# Mutating a helical minibinder against FliJ

A phenylalanine lies partway along one helix of FliJ, in a neighborhood that mixes other aromatic rings and a pair of leucines with acidic and basic side chains. The target here was this flagellar protein from Alteromonadaceae, possibly just one domain of it, and the binder was an 81-residue helical miniprotein. All structures and binding outcomes below were computed, and none was measured.

Target sequence: MEQRKEDKMASDFAKAQQDLQEHEMRQQALNEHKAQYMQDVMDRGRAGVDIQQMNRFQAFIGKLDQACSLQANKVTTARKVVDQRRALWLNQQRKRKAIEALIDKQKQAMQLAEQRAEQKMFDEFAMQQFVRKQLT

Starting binder: PTIEELEKEVEKSKKKIKHFKKKLAEFKKKAEDLKNAPDAGSPDGKRKLDRTEFYINLSIIQIEFKIRKVIFLKKEIKELS

Folding the sequences together gives this model.
Amino acid sequence: MEQRKEDKMASDFAKAQQDLQEHEMRQQALNEHKAQYMQDVMDRGRAGVDIQQMNRFQAFIGKLDQACSLQANKVTTARKVVDQRRALWLNQQRKRKAIEALIDKQKQAMQLAEQRAEQKMFDEFAMQQFVRKQLT
Amino acid sequence: PTIEELEKEVEKSKKKIKHFKKKLAEFKKKAEDLKNAPDAGSPDGKRKLDRTEFYINLSIIQIEFKIRKVIFLKKEIKELS
Repeated sequence: MEQRKEDKMASDFAKAQQDLQEHEMRQQALNEHKAQYMQDVMDRGRAGVDIQQMNRFQAFIGKLDQACSLQANKVTTARKVVDQRRALWLNQQRKRKAIEALIDKQKQAMQLAEQRAEQKMFDEFAMQQFVRKQLT
Repeated sequence: PTIEELEKEVEKSKKKIKHFKKKLAEFKKKAEDLKNAPDAGSPDGKRKLDRTEFYINLSIIQIEFKIRKVIFLKKEIKELS
């Protein structure tokens, strides 16, 4: 029961990590394209551009900045989900280990009690045989 | 930069536009297939569609930028000629 819960939470955590990696890849792709476009704009600036063309380039870069900002927010949200899933998984792992430790402690106590009861029974049997021989 | 260098860059940009238009068509077809798939409403199906739509938008951005670059380069060639 507790092991199955832990395994499910570990799966949920792994899926969240994959989602984060996907969003980070998208962020990198947008940043690389923005960097390429910025370089192209700088190269055109050196060659001389009129004001209308410069305004159009700036408007396009603004659209890229908006896309980058939205993707950065998606990365931030995905990181929060990863943190949440990790915390749930670790809390469940702690719970499982605590229950297992209690079960093991109870097993050891039961085994010790059985050993003591068997020894006591053996001692009582030996004492009864000794007493019977003395009366006879 | 020479007129010849600018004409080379125009041709390079036109080839990139053709490439990205091909990728856009491929991604649009994939998006339609995902919408019609048996698992389209599932979380996994929605994730696949979201990823495909991201690359559709990225392809459109790349096409728009390269088209503007071609327009700019052709204007420069005209002014130098």

The starting binder could not be placed on FliJ with confidence. Each design was made from, and compared with, the best sequence so far, called the parent sequence. Mutations always refer to the binder and lay in its second helix unless stated otherwise.

## Design 1: I61L

Against the parent sequence, I61L was predicted to leave a poorer binder. Leucine kept the size and hydrophobicity of isoleucine while moving the branch point away from the backbone. Neither sequence had a reliable pose, so no contact could explain the difference.

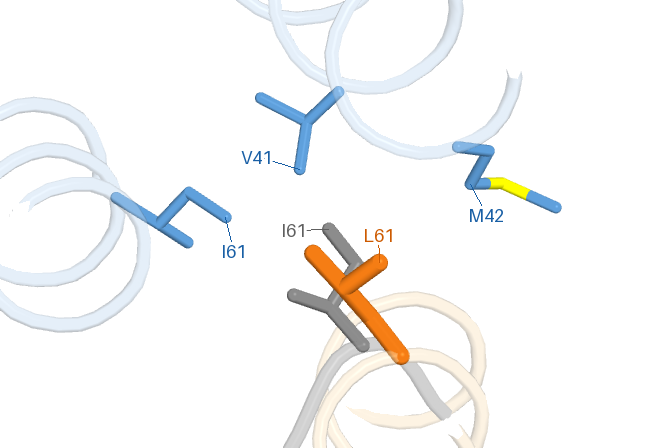
I61L near target V41, M42 and I61, with the old binder laid onto the new pose; in the close-ups, old side chains are gray, new ones orange and target residues blue. The close-ups each come from a single predicted structure, whose polar contacts are dashed; the text goes by what most predictions agree on, which may be fewer bonds.

## Design 2: I61L/F65Y/F72M

Modelled binding after I61L/F65Y/F72M moved downward. Alongside the leucine, one ring gained a hydroxyl and another gave way to a flexible thioether chain. The placement stayed uncertain, and the three effects could not be separated.

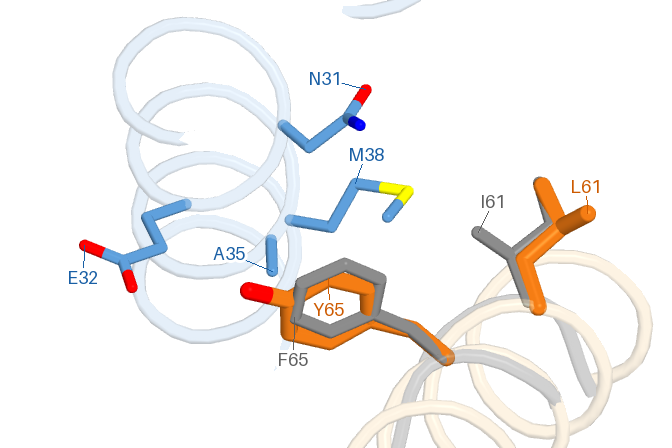
F65Y and I61L near target N31, E32, A35 and M38, with the old binder laid onto the new pose.

## Design 3: R47E

R47E was predicted to be detrimental to binding. It reversed a positive charge, but with no trustworthy complex before or after, the loss could not be traced to any partner on FliJ.

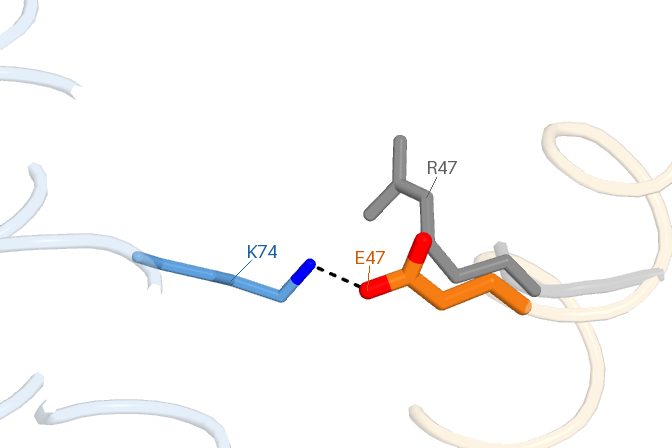
R47E near target K74, with the old binder laid onto the new pose.

## Design 4: R47K/R51A/E64A

The computed outcome for R47K/R51A/E64A was a loss. Lysine preserved the charge at position 47, while the alanines removed one basic and one acidic side chain. The binder still had no dependable position on the target.

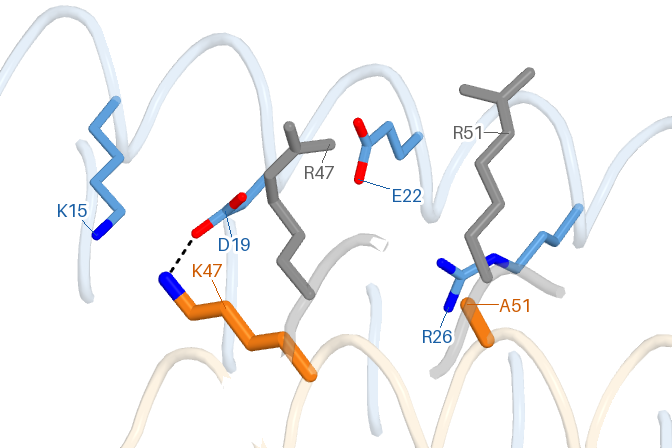
R47K and R51A near target K15, D19, E22 and R26.

## Design 5: F72E

With F72E included, the binder was expected to underperform the parent sequence. A carboxylate replaced a hydrophobic ring, a sharp change in chemistry, but the pose remained too doubtful to interpret.

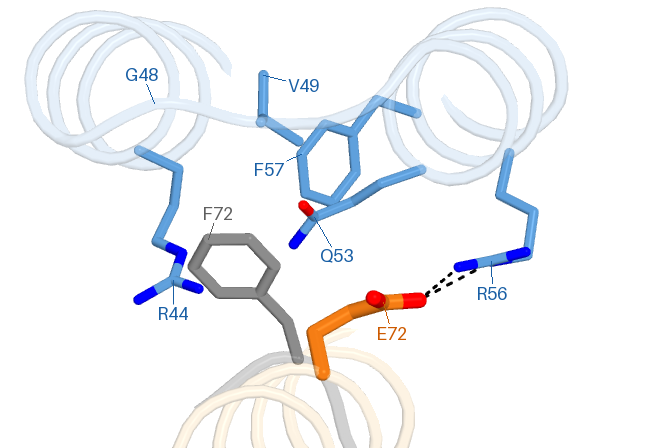
F72E near target R44, V49, Q53, R56 and F57.

## Design 6: K66N

K66N gave a poorer predicted binder. Asparagine is shorter than lysine, uncharged and generally less suited to a helix, though without a settled pose the cause was unknown. The starting binder remained the parent sequence.

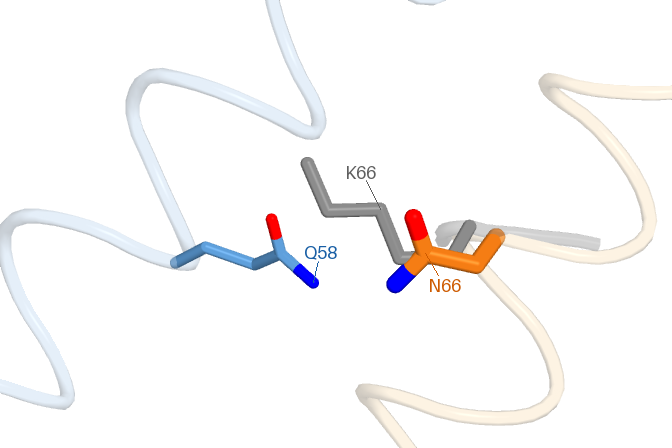
K66N near target Q58, with the old binder laid onto the new pose.

## Design 7: R68H

Per the model, binding after R68H moved sharply upward. A confident complex appeared, with binder H68 resting against target R56 and F60.

Arginine at this position would have brought a long, positively charged side chain up to another arginine. Histidine is compact and mostly neutral, and its flat ring can lie against both a guanidinium group and a phenyl ring. Relief of repulsion and a better fit were therefore plausible reasons for the gain. R68H was carried forward.

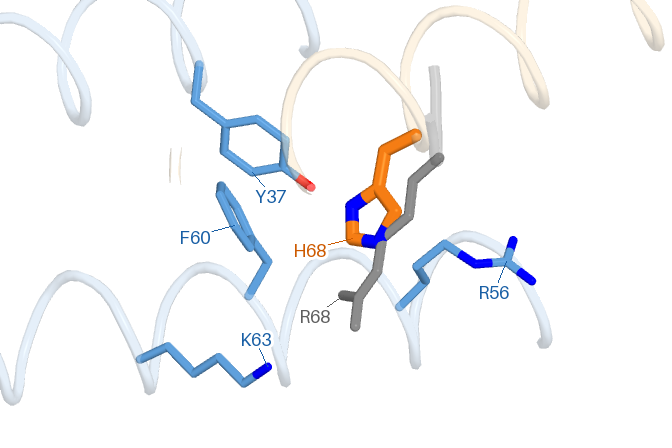
R68H among target Y37, R56, F60 and K63.

## Design 8: R51I/F72H/K75E

Applied to the new parent sequence, R51I/F72H/K75E was predicted to be detrimental. Binder position 51 only grazed target E22 and R26, whether arginine or isoleucine. Binder H72 kept the phenylalanine's contact with target R44 and added contact and a hydrogen bond with Q53. Binder K75 had formed a salt bridge with target D50, whereas E75 paired with R56 and hydrogen-bonded to Q53.

Elsewhere, binder I61 lost touch with target L64. The new polar bonds may not have repaid the lost packing, but no single mutation could be blamed.

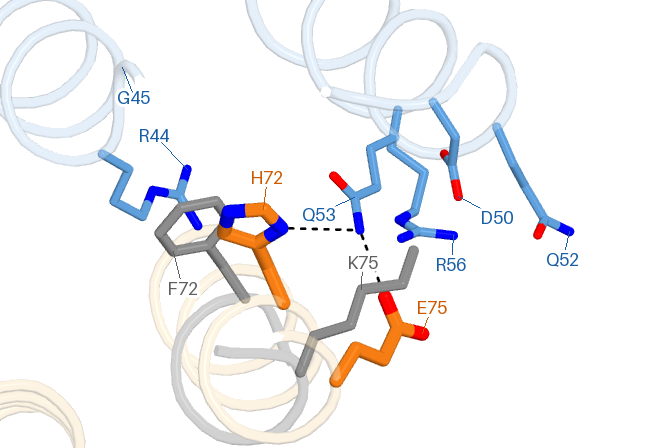
F72H and K75E near target R44, D50, Q53 and R56.

## Design 9: I61L

The predicted outcome for I61L, now with H68 present, was a gain. Binder I61 had lain against target F60 and L64; leucine kept those contacts and also reached K63. Its branching probably fitted this hydrophobic patch better, and leucine also favors helices.

The same mutation had fared worse in the starting binder, which suggests that such a refinement pays only once there is a defined interface to refine. I61L joined the parent sequence.

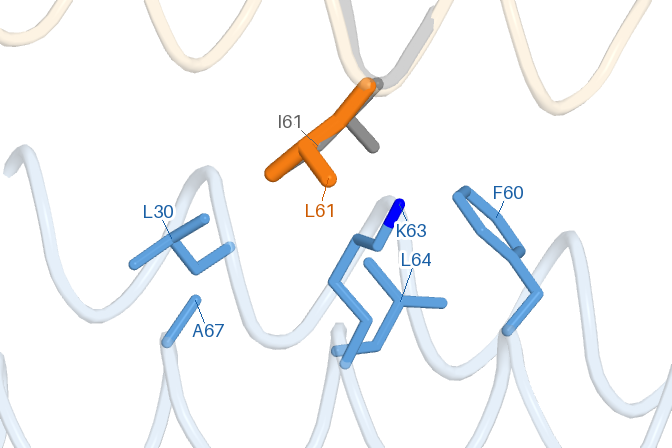
I61L among target L30, F60, K63, L64 and A67.

## Design 10: F72M

With F72M, the binder was expected to track the parent sequence closely. Binder F72 had touched target R44, V49 and Q53, and methionine exchanged V49 for F57. Elsewhere, binder D50 gained a salt bridge with target K74 and binder H68 a hydrogen bond to target Y37, while binder K69 came near the like charge of target R44. A flexible hydrophobic chain could apparently stand in for the ring, but the mutation was not kept at this point.

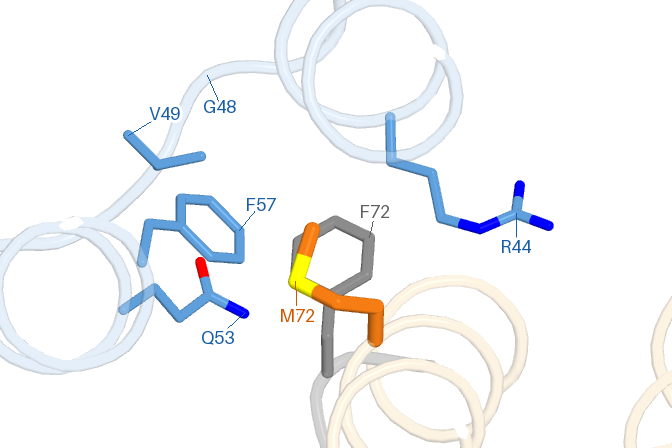
F72M near target R44, G48, V49, Q53 and F57.

## Design 11: F54Y/F65R/H68G

F54Y/F65R/H68G was predicted to leave a far poorer binder, and the complex could no longer be placed reliably. In the parent sequence, binder F54 had covered target R26 and L30, binder F65 had nestled among Q36, Y37, D40 and F60, and binder H68 had met R56 and F60. Removing both rings beside target F60, one for a charge and one for helix-weakening glycine, was the likeliest cause, although neither change was tested alone.

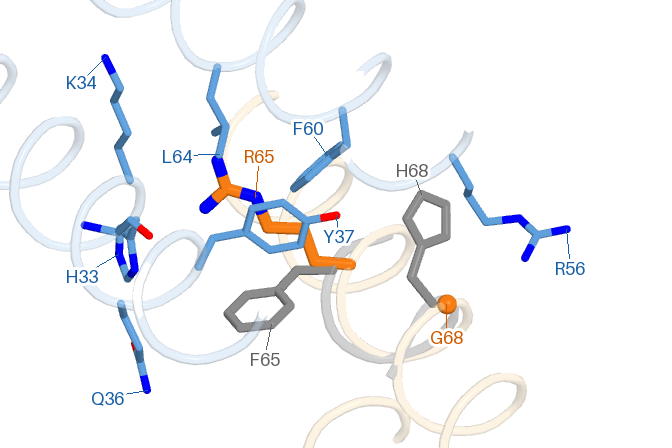
F65R and H68G near target H33, Y37, R56 and F60, with the variant laid onto the earlier design's pose.

## Design 12: F72I

Modelled binding after F72I moved downward. Like methionine, isoleucine touched target R44, Q53 and F57 and gave up V49. Salt bridges also appeared from binder E9 to target R44 and from binder D50 to target K74. The contacts did not explain why isoleucine fared worse; its stiff, β-branched shape may have fitted less comfortably.

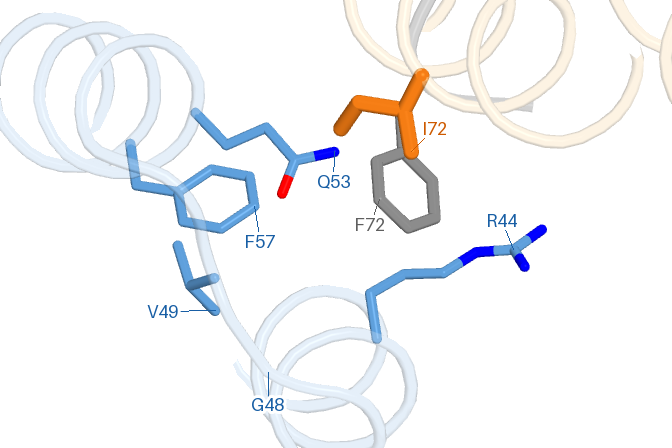
F72I near target R44, G48, V49, Q53 and F57.

## Design 13: F54Y/L58K/Q62Y

F54Y/L58K/Q62Y was predicted to be detrimental. Binder Y54 lay on target R26 and L30 as phenylalanine had. The larger change was at target H33, which binder L58 and Q62 had both contacted, the glutamine through a hydrogen bond as well. K58 merely brushed target A29 and H33, and Y62 found no lasting partner.

Binder R51 also lost its packing against target E22. The links from binder D50 to target K74 and binder H68 to target Y37 appeared again, but probably could not offset the loosened hold on H33.

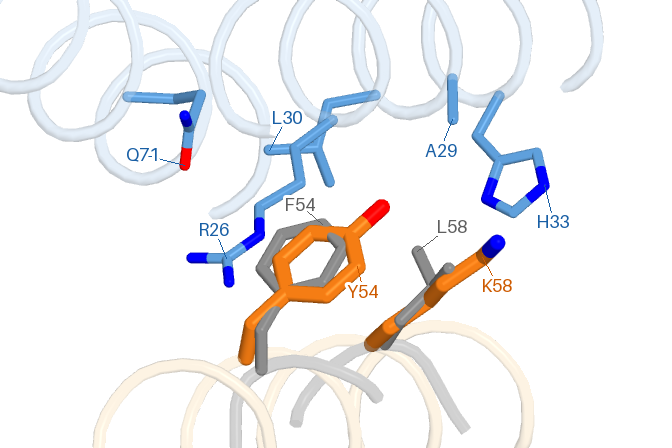
F54Y and L58K near target R26, A29, L30 and H33.

## Design 14: K69E

The computed outcome for K69E was a wash. Binder K69 had lain against target D40 and R44, forming a salt bridge with D40. Glutamate stayed against R44 but put like charge beside D40. Binder D50 and H68 again gained their bonds to target K74 and Y37. With an acid and a base both nearby, the site may have accommodated either charge. The parent sequence kept its lysine.

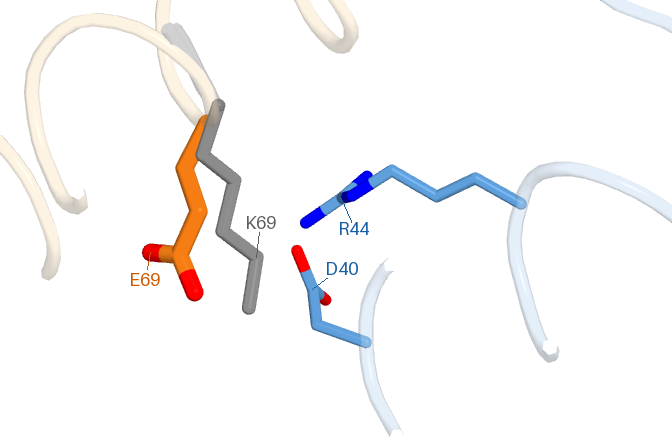
K69E beside target D40 and R44.

## Design 15: F65Y/H68R/F72H

With F65Y/H68R/F72H, the binder was expected to underperform the parent sequence by a wide margin. It adopted a different pose, in which binder Y65 left the patch around target Y37 and F60 to touch N31 and A35 and hydrogen-bond to E32. Binder R68 and H72 held no stable contacts, leaving behind the partners of the old histidine and phenylalanine. Restoring arginine was the leading suspect, given design 7, though the other mutations may have contributed.

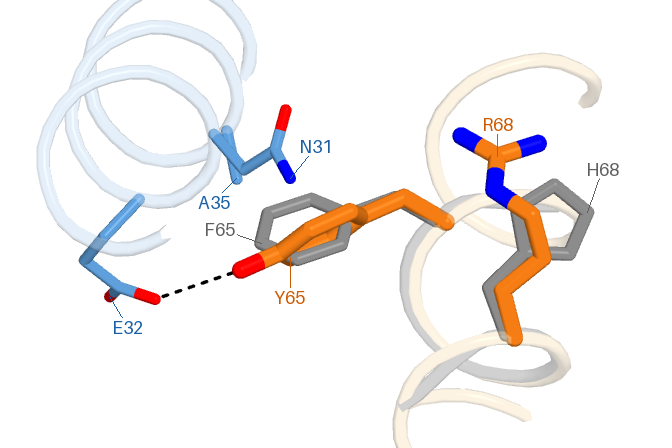
F65Y and H68R near target N31, E32 and A35, with the old binder laid onto the new pose.

## Design 16: L58F/L61N/Q62P

L58F/L61N/Q62P gave a much poorer predicted binder, with no credible pose. Binder L58 and Q62 had held target H33, and binder L61 had covered target F60, K63 and L64. Asparagine put a polar amide where a hydrophobic patch had been met, and proline, lacking a backbone NH, may have bent the binding helix. Either could have mattered, as could the bulkier residue at position 58.

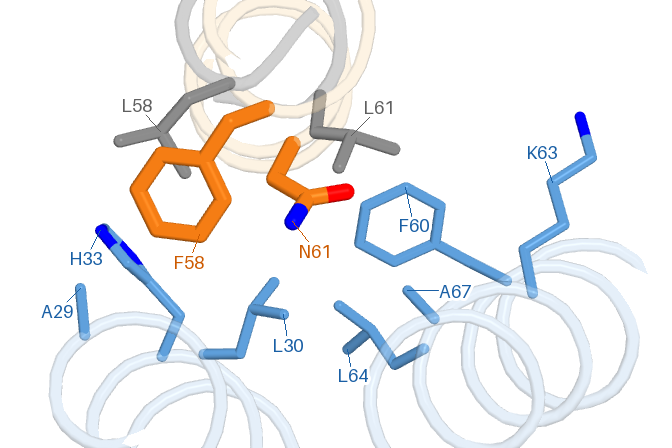
L61N and L58F near target L30, H33, F60, K63 and L64.

## Design 17: L61R

Per the model, binding after L61R moved downward. The binder shifted to another pose, where R61 left target F60, K63 and L64 to touch M38 and form a salt bridge with D65, close to the like charge of K34. The original patch, hydrophobic and edged by a lysine, was probably inhospitable to arginine.

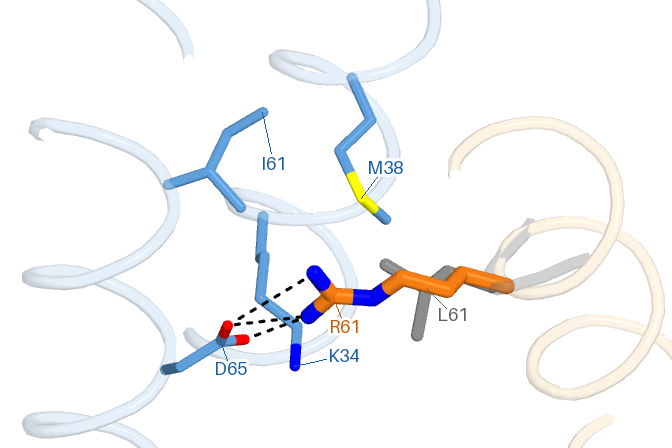
L61R near target K34, M38, I61 and D65, with the old binder laid onto the new pose.

## Design 18: H19Y/F65Y/F72M

H19Y/F65Y/F72M was predicted to be beneficial. Binder position 19, in the first helix, made no lasting target contact before or after. Binder Y65 kept the ring's packing against target Q36, Y37, D40 and F60, and added hydrogen bonds to D40 and the backbone of Q36. Binder M72 touched target R44 and F57, giving up V49 and Q53. Binder H68 gained packing and a hydrogen bond with target Y37, and binder D50 paired with target K74, while binder R51 lost packing against target E22.

Since F72M alone had been neutral, the tyrosine hydroxyl at position 65 was an attractive explanation, but it was never isolated. The earlier, poorer designs containing Y65 had both carried R68. All three mutations were carried forward.

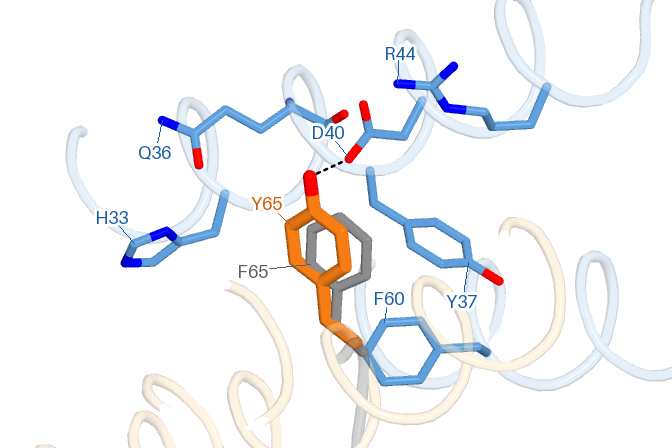
F65Y among target H33, Q36, Y37, D40, R44 and F60.

## Design 19: K29Q

The predicted outcome for K29Q was neither gain nor loss. Neither lysine nor glutamine at this first-helix position engaged FliJ steadily, which fitted the result. Binder M72 picked up a contact with target V41 to no evident benefit, and the mutation was not kept.

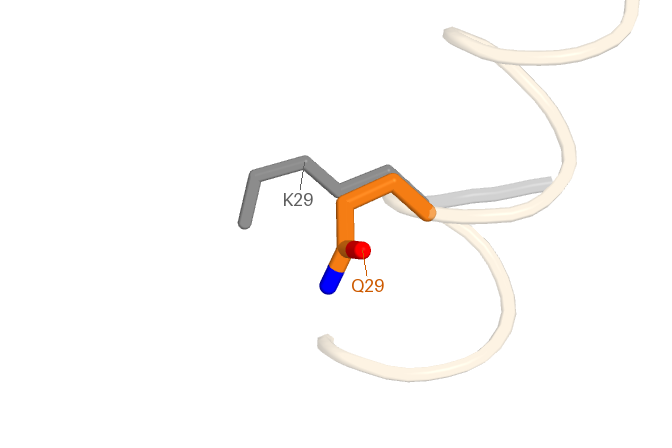
K29Q, with no target residue close enough to be drawn.

## The final design

The best sequence was design 18, carrying H19Y/I61L/F65Y/R68H/F72M. It had a confidently modelled interface and was predicted to bind far better than the start.

Final binder: PTIEELEKEVEKSKKKIKYFKKKLAEFKKKAEDLKNAPDAGSPDGKRKLDRTEFYINLSILQIEYKIHKVIMLKKEIKELS

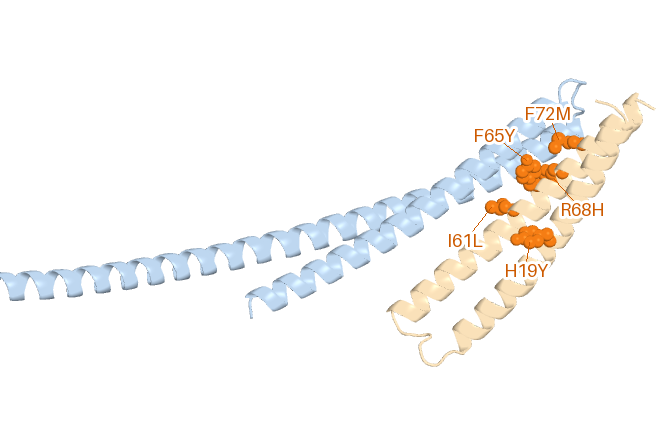
The whole final complex, with the target pale blue, the binder pale orange and side chains that differ from the start as orange spheres.

## What the predictions favored against FliJ

The predictions favored a single binder helix laid along the target and centered on target F60. Position 68 had the clearest effect, preferring a compact histidine against target Y37, R56 and F60. Position 61 suited leucine against target F60 and L64. Position 65 suited an aromatic ring beside target Y37 and F60, perhaps best a tyrosine able to hydrogen-bond to D40 and the Q36 backbone.

On one flank, binder F54 covered target R26 and L30, while binder L58 and Q62 held target H33. On the other, position 72 accepted methionine or phenylalanine near target R44, which binder L73 also touched, and binder I71 met target R56. Salt bridges lined the interface: binder D50 with target R26 and K74, and binder R51, E64, K69, K75 and E76 with target E22, K63, D40, D50 and R44, respectively. Their individual worth was uncertain, since reversing the charge at position 69 made little predicted difference.

The predictions disfavored arginine at binder positions 61 and 68 and isoleucine at 72. They also went against combinations that loosened the hold on target H33, stripped the rings from around target F60, or put glycine or proline into the binding helix.